# Side-chain swaps in a minibinder against a Polaribacter Tubby C-terminal domain-containing protein

The target was a Tubby C-terminal domain-containing protein from Polaribacter.

Target sequence: MDKLVYKISHATNNLQIYNTENEFAFFSSWFLEFGKTTAEIYNTEEEIIYKITKKFKFWKWRISYEIETKRGKKLVLISGNKQNSIFKLQLNDSNFEVKIHYFDKKSIFKNGVKIAEIDESFFSSKEKNISSVLLSNKEDLELIFLIFSCLKTGETHQKPIMKSQKEWISIKEEWSS

Starting minibinder sequence: SRTREQLREVIAAQAAFDEIQRREIRALARAIMRAKSEEELARLQEEQRRVRQAHRKVAAILQARYDELMRRLAQ

Here is the predicted structure of the unmutated complex.
């Protein structure tokens, strides 16, 4: 099936997603506040459409990201395992799941059906600060970027959350080699 | 108690500083989104780095005061 291609440019404290014609779609920026790391996502009209707060649940040893929408709706992207290699989000009546493969490649599923893949591998790209995004449906782009921005919140100031061993995650679920 | 009063003042100072931080970071984010040249983008990203470093210094001062007051309450 045809996949849409996007690119994510990584800078020290921000991400920008754009299509193959360099047309900007979304921007995220993060910063430290007392007791938390916070990120904000902007649209092309420079409006903040999401606010993200990174949390760690010590009792469960789980990372979570609390998300507030522009209209005040609250969502949570939460780790689904101790290795922090699976994350889950419920939005409306749909369940989203992120699986992190070797080399930090990420697969995103909607109700068990794969909708996106994000490849951060330096060996598959000669552009060091660029990630490739494949997705099935353009309408999912905003959510895909939201999920990725959550996972990257605070990364330059903290060790990457997803550096634990991930060998149990199936390679069969990857779209690209 | 006097220590609890001082703690409330530090917490209020932290909240006020968070608001200043948010305002400055949002202004830089919007400026970065508007950048039209590689030179302008590089300048703005350096300013962002400088601003974040300044923010970390102030935050460390307020955090140290908070920690000291919490230590006094535990005595």
């Amino acid at each position: 099936m045809d996949k849409l291609v996007y690119k994510i440019s990584h800078a020290t404290n921000n991400l920008q997603i754009y299509n193959t014609e360099n047309e900007f779609a979304f921007f995220s920026s993060w910063f430290l506040e007392f007791g938390k790391t916070t990120a904000e996502i902007y649209n092309t009209e420079e409006e903040i459409i999401y606010k993200i707060t990174k949390k760690f649940k010590f009792w469960k040893w789980r990372i979570s990201y609390e998300i507030e929408t522009k209209r005040g709706k609250k969502l949570v992207l939460i780790s689904g395992n101790k290795q922090n290699s699976i994350f889950k989000l419920q939005l409306n009546d749909s369940n989203f799941e992120v699986k992190i493969h070797y080399f930090d490649k990420k697969s995103i599923f909607k109700n068990g059906v794969k909708i996106a893949e994000i490849d951060e591998s330096f060996f598959s790209s000669k552009e060091k600060n660029i990630s490739s995004v494949l997705l099935s449906n353009k309408e999912d782009l905003e959510l895909i970027f939201l999920i990725f921005s959550c996972l990257k919140t605070g990364e330059t100031h903290q060790k990457p959350i997803m550096k634990s061993q991930k060998e149990w995650i199936s390679i069969k679920e990857e779209w690209s080699s | 108690s006097r220590t609890r009063e001082q703690l409330r003042e530090v917490i209020a100072a932290q909240a006020a500083f968070d608001e200043i931080q948010r305002r400055e970071i949002r202004a830089l984010a919007r400026a970065i989104m508007r950048a039209k040249s590689e030179e302008e983008l590089a300048r703005l990203q350096e300013e962002q780095r400088r601003v974040r470093q300044a923010h970390r210094k102030v935050a460390a001062i307020l955090q140290a005061r908070y920690d000291e007051l919490m230590r006094r309450l535990a005595q």

All structures were predicted, and every effect on binding was judged from the computed interfaces rather than measured.

## Trial 1: L44V

Binder L44, in helix 2, had no consistent contact with the target and was shortened to valine. The variant was expected to be a much stronger binder than the start and became the baseline, the design on which further swaps were made. V44 did not engage the target either, although binder D18 traded its packing against target F34 for a hydrogen bond to that residue's backbone. The contacts did not readily explain so large a gain.

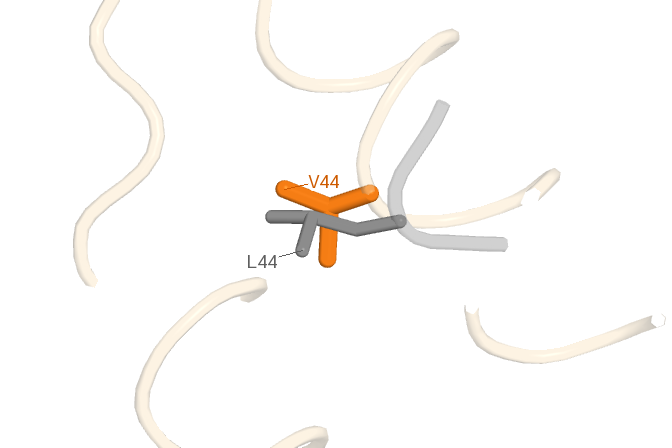
L44V, with the old side chain gray and the new one orange; target residues, blue in close-ups, were too distant to be drawn here. Each close-up shows one of several predicted models, with close polar atoms joined by dashes; the text counts only contacts that most of the models share.

## Trial 2: I32Y and R34H

In helix 1, binder I32 rested against target F27, and binder R34 formed a salt bridge with target E46. Swapping them for tyrosine and histidine was expected to give a much weaker binder, and neither swap was kept. The variant could not be placed reliably on the target. Crowding by the tyrosine, loss of the charge pair, or both may have been responsible.

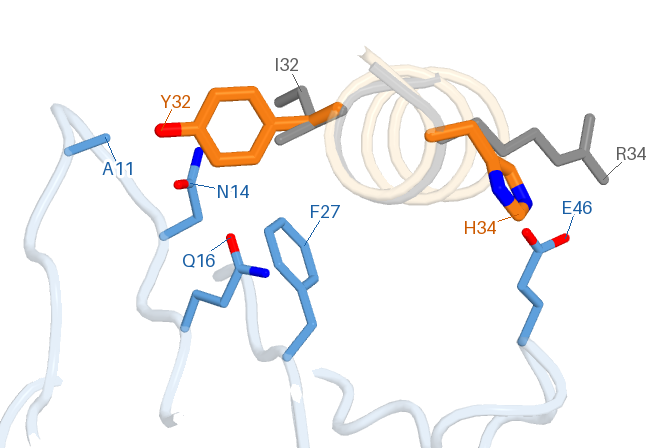
I32Y and R34H laid onto the baseline pose, near target A11, N14, Q16, F27 and E46.

## Trial 3: A59R

Binder A59, in helix 2, touched target F34. With arginine here, the design was expected to be a stronger binder, and the swap joined L44V in the baseline. R59 lay against target L32 and F34 and hydrogen-bonded to the L32 backbone. Arginine probably suited the site because its long aliphatic stem could cover hydrophobic groups while its tip reached a backbone carbonyl.

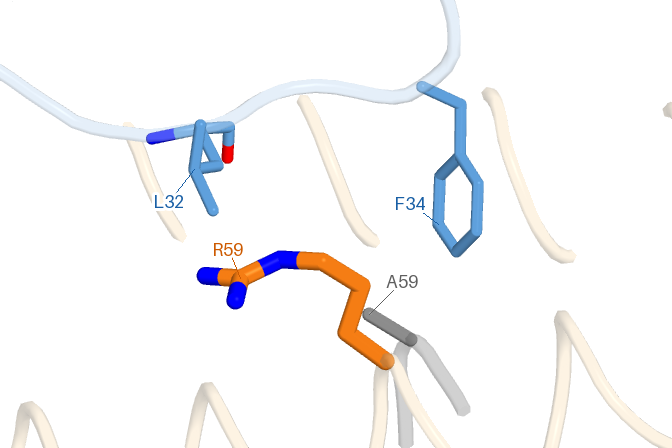
A59R beside target L32 and F34.

## Trial 4: A29N

Asparagine replaced binder A29, a helix 1 residue nestled against target F27 and Y42. Predicted binding was about the same, so the baseline kept alanine. N29 retained both aromatic contacts and added hydrogen bonds to target S29 and Y42. These bonds may only have repaid the cost of stripping water from the amide.

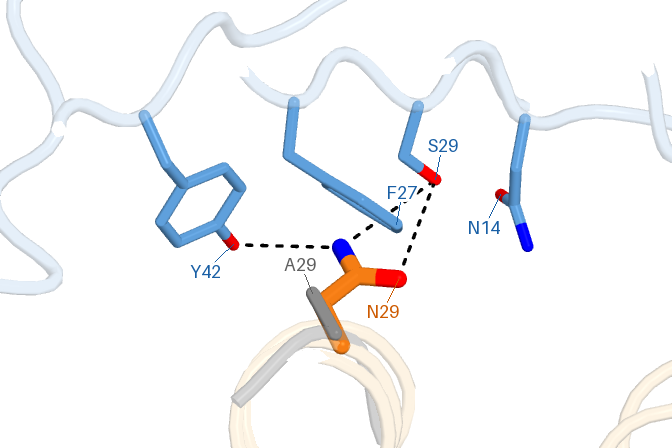
A29N among target N14, F27, S29 and Y42.

## Trial 5: D18Y and A29I

Binder D18, in helix 1, sat against the similarly charged target E33 and hydrogen-bonded to the backbone of target F34. It became tyrosine, while binder A29, beside target F27 and Y42, became isoleucine. The result was expected to be a much weaker binder and was set aside.

Y18 touched target L32, E33 and F34, and I29 kept alanine's partners, but the binder shifted. Binder Y66 gained contact with target F34 as binder F17 lost it, and binder R26 parted from target I48. The added bulk plausibly disturbed the fit, though neither swap was tested alone.

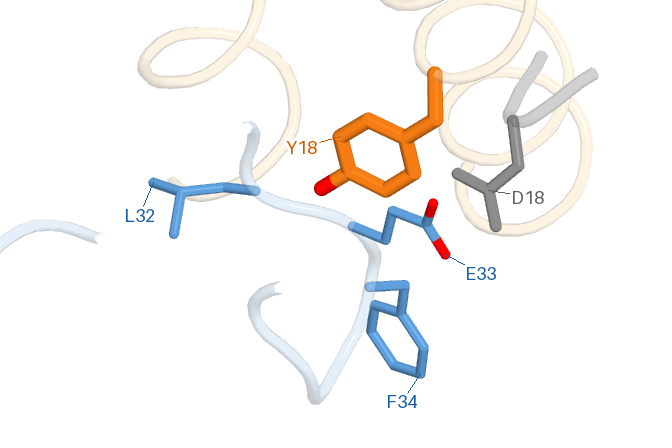
D18Y beside target L32, E33 and F34.

## Trial 6: I32R

Binder I32, the neighbor of target F27, was changed to arginine. This design was expected to be a weaker binder, and isoleucine stayed. R32 left the aromatic ring, instead touching target A11 and Q16 and hydrogen-bonding to target S9 and N14. Binder A29 also lost contact with target Y42. The new polar bonds apparently did not make up for the lost hydrophobic packing.

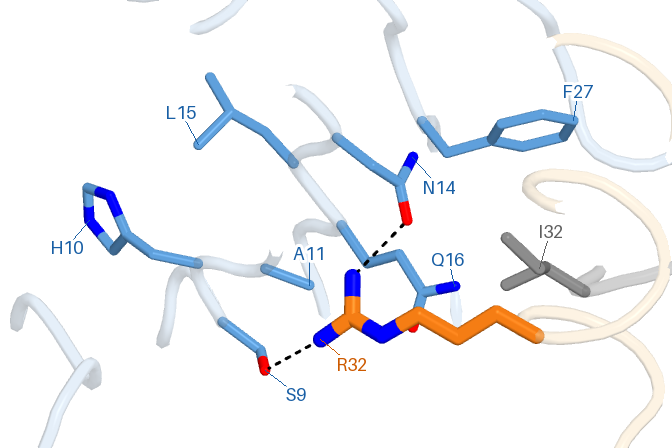
I32R with nearby target residues, including S9, A11, N14, Q16 and F27.

## Trial 7: D18T

Threonine replaced binder D18, removing the carboxylate that lay near target E33 and bonded to the target F34 backbone. The variant was expected to be neither a stronger nor a weaker binder and was not adopted. T18 only grazed those two residues. Relief of charge repulsion may have offset the loss of the hydrogen bond.

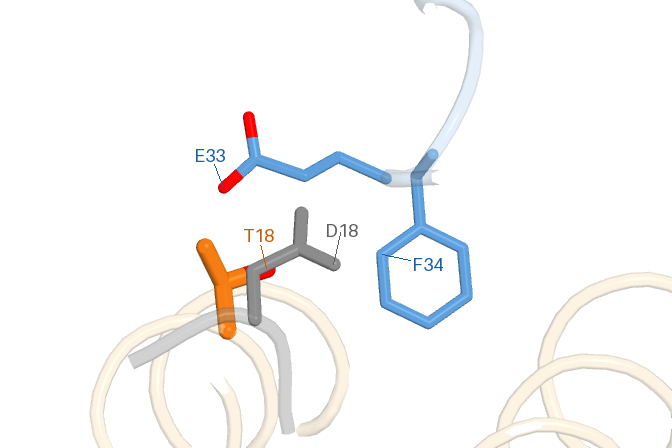
D18T next to target E33 and F34.

## Trial 8: R26E

Binder R26, in helix 1, formed a salt bridge with target E40, leaned on target I48 and lay near the positive target K51. Reversing its charge with glutamate was expected to produce a much weaker binder, so the baseline stood. E26 still touched target E40 and I48, but now set one carboxylate beside another, and binder R22 lost its packing against target F31 and E33. Repulsion in place of attraction was the likely cause.

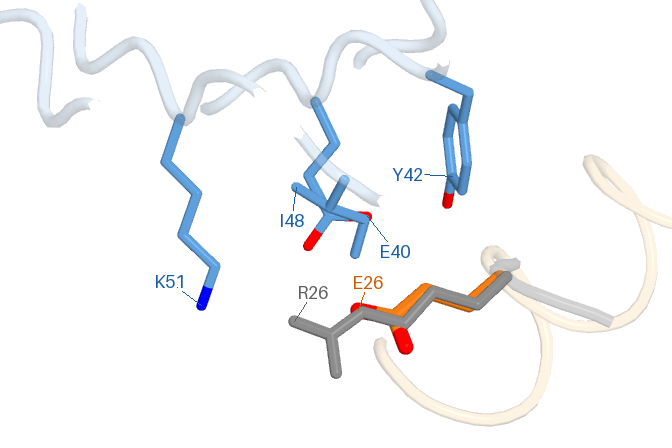
R26E among target E40, Y42, I48 and K51.

## Trial 9: R26W

The same arginine, the partner of target E40 and I48, was swapped for tryptophan. A much weaker binder was expected, and the swap was dropped. No dependable binding arrangement emerged, leaving no contacts to interpret. Loss of the positive charge could have contributed, as could the bulk of the rigid ring.

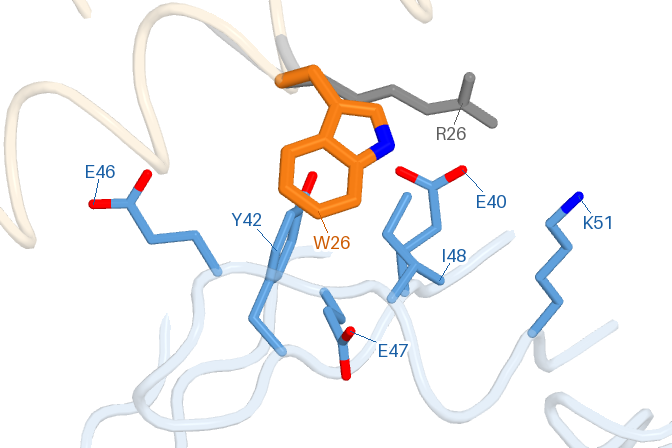
R26W laid onto the baseline pose, near target residues including E40, Y42, I48 and K51.

## Trial 10: R59T

Binder R59, which touched target L32 and F34 and bonded to the L32 backbone, became threonine. The variant was expected to be a weaker binder, and arginine was retained. Like the original alanine, T59 reached only target F34. Both short residues thus pointed to the reach toward target L32 as the probable advantage of arginine.

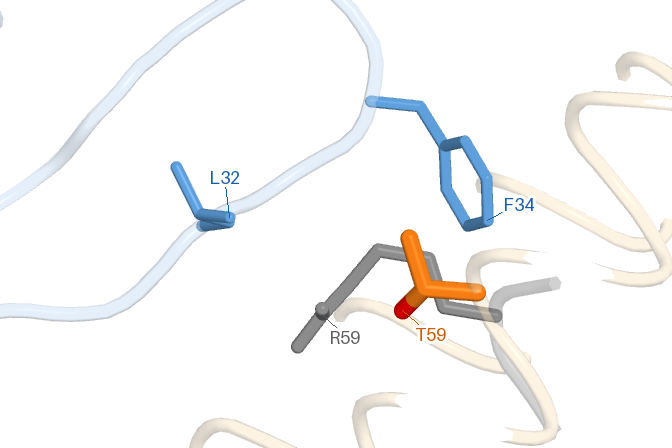
R59T beside target L32 and F34.

## Trial 11: R56A and I61V

Binder R56 and I61, helix 2 residues without lasting target contacts, were trimmed to alanine and valine. The design was expected to be a comparable binder, and the baseline did not change. Neither new residue met the target, consistent with a minor role for these positions. An added contact between binder Q21 and target F31 brought no evident benefit.

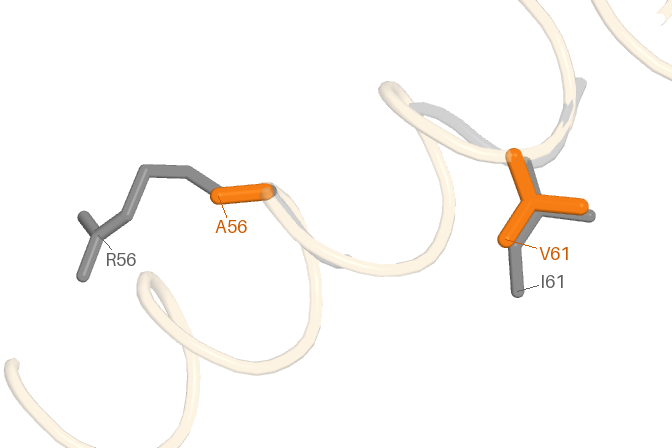
R56A and I61V, with no target residue near enough to be drawn.

## Trial 12: D18N

Binder D18, adjacent to target E33 and bonded to the target F34 backbone, was changed to its neutral counterpart, asparagine. This variant was expected to be a much weaker binder and was discarded. Its position on the target was too uncertain to offer an explanation. Loss of charge alone seemed insufficient, because the equally neutral threonine had been tolerated.

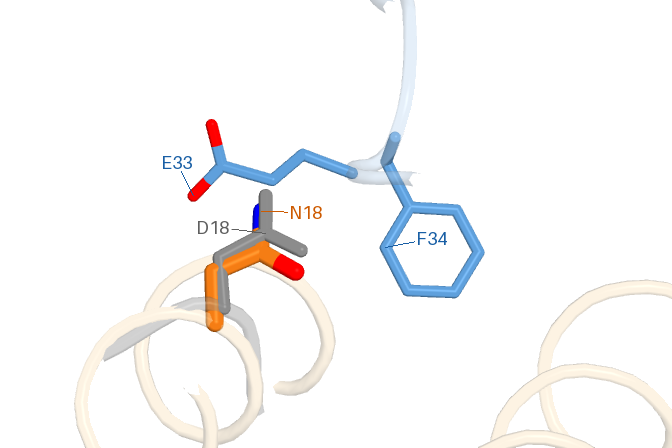
D18N laid onto the baseline pose, beside target E33 and F34.

## Trial 13: Q53E

Glutamate replaced binder Q53, a helix 2 residue with no regular partner on the target. Expected binding was essentially unchanged, and glutamine remained. E53 also stayed clear of the target, although binder Q21 picked up a contact with target F31. The new charge was probably too far from the interface to matter.

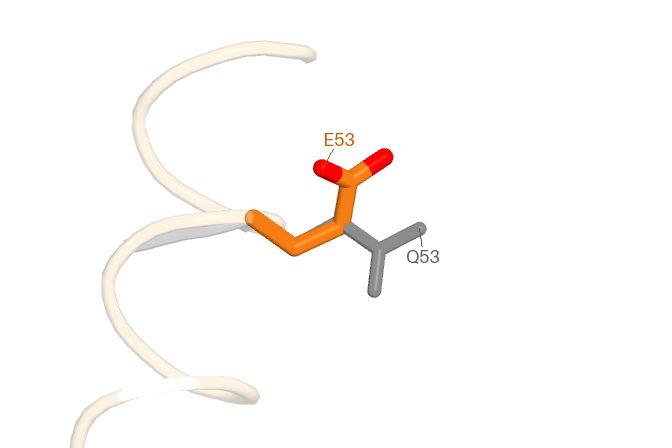
Q53E, with no target residue within drawing range.

## Trial 14: Q21I

Binder Q21, in helix 1, hydrogen-bonded to the backbone of target L32. Its isoleucine variant was expected to be about as strong a binder as the baseline and was not carried forward. I21 settled against target F31, and binder D18 regained packing with target F34, while the bonds from binder positions 21 and 59 to the target L32 backbone disappeared. Added packing may have balanced the lost hydrogen bonds.

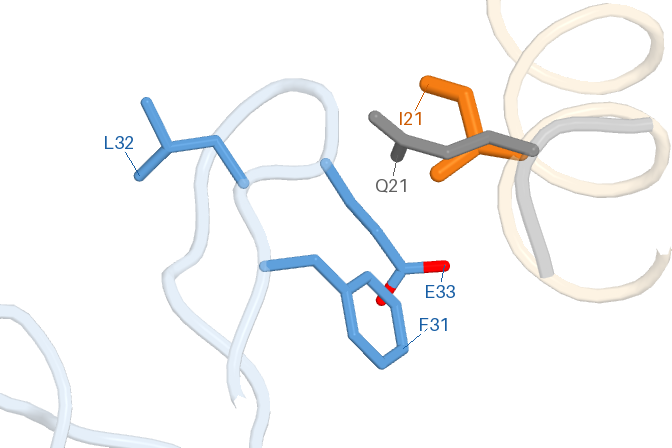
Q21I alongside target F31, L32 and E33.

## Trial 15: I25N and R26N

Binder I25 lay against target F31, and its helix 1 neighbor R26 engaged target E40 and I48. With asparagine at both positions, the design was expected to be a weaker binder and was not kept. N25 still touched target F31, whereas N26 gave up arginine's partners for a hydrogen bond to target Y42. Either the polar group against an aromatic ring or the missing positive charge could have caused the decline.

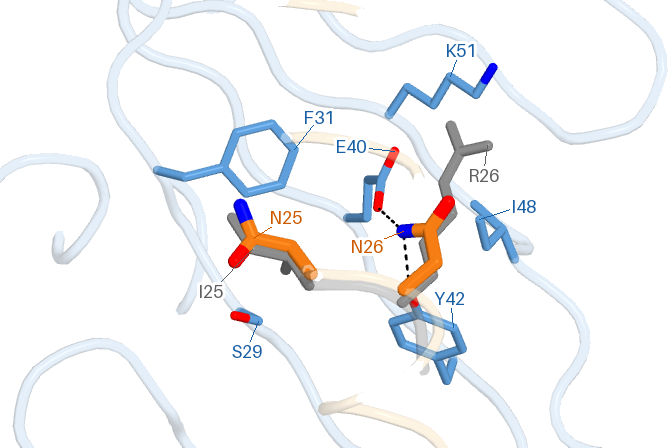
I25N and R26N with target S29, F31, E40, Y42, I48 and K51.

## Trial 16: Q48N and R56A

In helix 2, binder Q48 hydrogen-bonded to target N14, while binder R56 had no persistent partner. Shortening them to asparagine and alanine was expected to yield a stronger binder, and both swaps entered the baseline.

N48 bonded to the backbone of target T12. Binder Q45 took over the bond to target N14 and touched target A11, and binder Q21 met target F31. The reorganized hydrogen bonds may have seated helix 2 better. R56A had made little difference alongside I61V, but Q48N was never tested alone, so the gain could be assigned only to the pair.

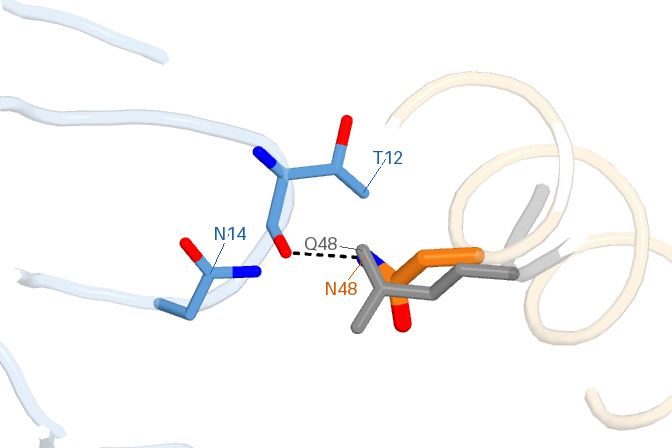
Q48N beside target T12 and N14.

## Trial 17: R26K

Lysine replaced binder R26, which still paired with target E40 and touched target I48. The variant was expected to be a binder of similar strength, and the baseline kept arginine. K26 merely brushed target Y42 and I48 and formed no salt bridge. Taken with the other swaps here, this suggested that positive charge near target E40 mattered more than a particular bridge geometry.

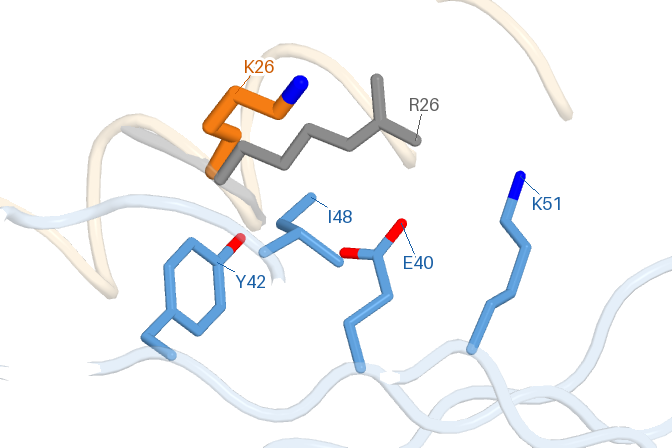
R26K among target E40, Y42, I48 and K51.

## Trial 18: R30G

Binder R30, in helix 1, lay against target E46 and hydrogen-bonded to its backbone. Swapping it for glycine left predicted binding about level, and the baseline was retained. G30 made only faint contact with target E46, and binder R26 lost its packing against target E40. The contacts of R30 appeared dispensable, perhaps because binder M33 and R34 also held target E46.

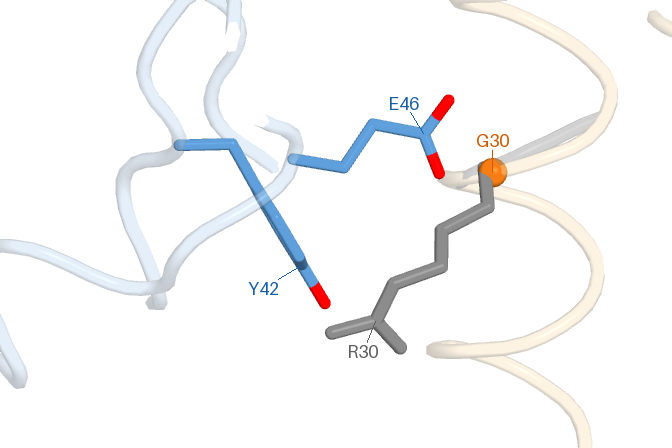
R30G near target Y42 and E46.

## The design with L44V, Q48N, R56A and A59R

The best design overall was the baseline established in trial 16. It had a confidently predicted interface and was expected to be a much stronger binder than the start.

Final sequence: SRTREQLREVIAAQAAFDEIQRREIRALARAIMRAKSEEELARVQEENRRVRQAHAKVRAILQARYDELMRRLAQ

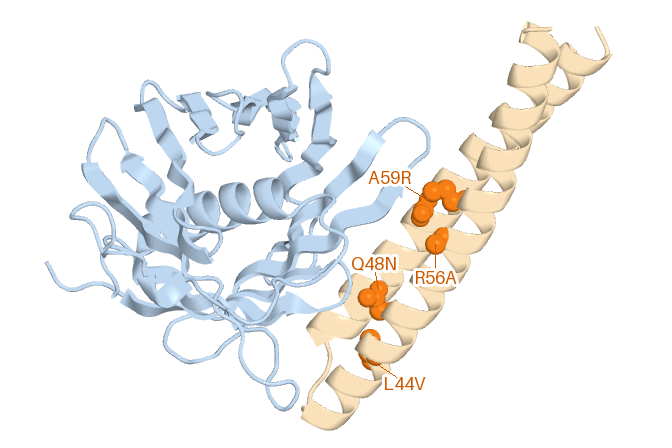
The whole final complex, with the target pale blue, the binder pale orange and the side chains changed by L44V, Q48N, R56A and A59R as orange spheres.

## What the predictions favored

The predictions favored a binder that covered two aromatic patches on the target. Binder A29, I32 and M33 shared the patch formed by target F24, F27 and Y42. Binder Q14, F17, Q21, R22, I25, R59 and L62 lined the one formed by target F31, L32 and F34. Around them, binder R22, R26 and R34 formed salt bridges with target E33, E40 and E46, respectively. Several of these binder positions were never varied alone, so their roles were inferred from contacts.

On the binder, the clearest preferences were a positive side chain at position 26, hydrophobic isoleucine over arginine at 32, and an arginine at 59 long enough to reach target L32. Valine was strongly favored over leucine at 44, for reasons the contacts left open. Binder N48 with A56 was also favored, accompanied by hydrogen bonds to target T12 and N14. Binder positions 21, 30 and 53 tolerated the swaps tried, as did 29 with asparagine and 18 with threonine.

The predictions argued against glutamate or tryptophan at binder position 26, asparagine at 18 and short side chains at 59. They also disfavored the pairs D18Y with A29I, I32Y with R34H, and I25N with R26N. Extra hydrogen bonds alone did not ensure stronger predicted binding, and accompanied gains only where the existing hydrophobic contacts and charge pairs were preserved.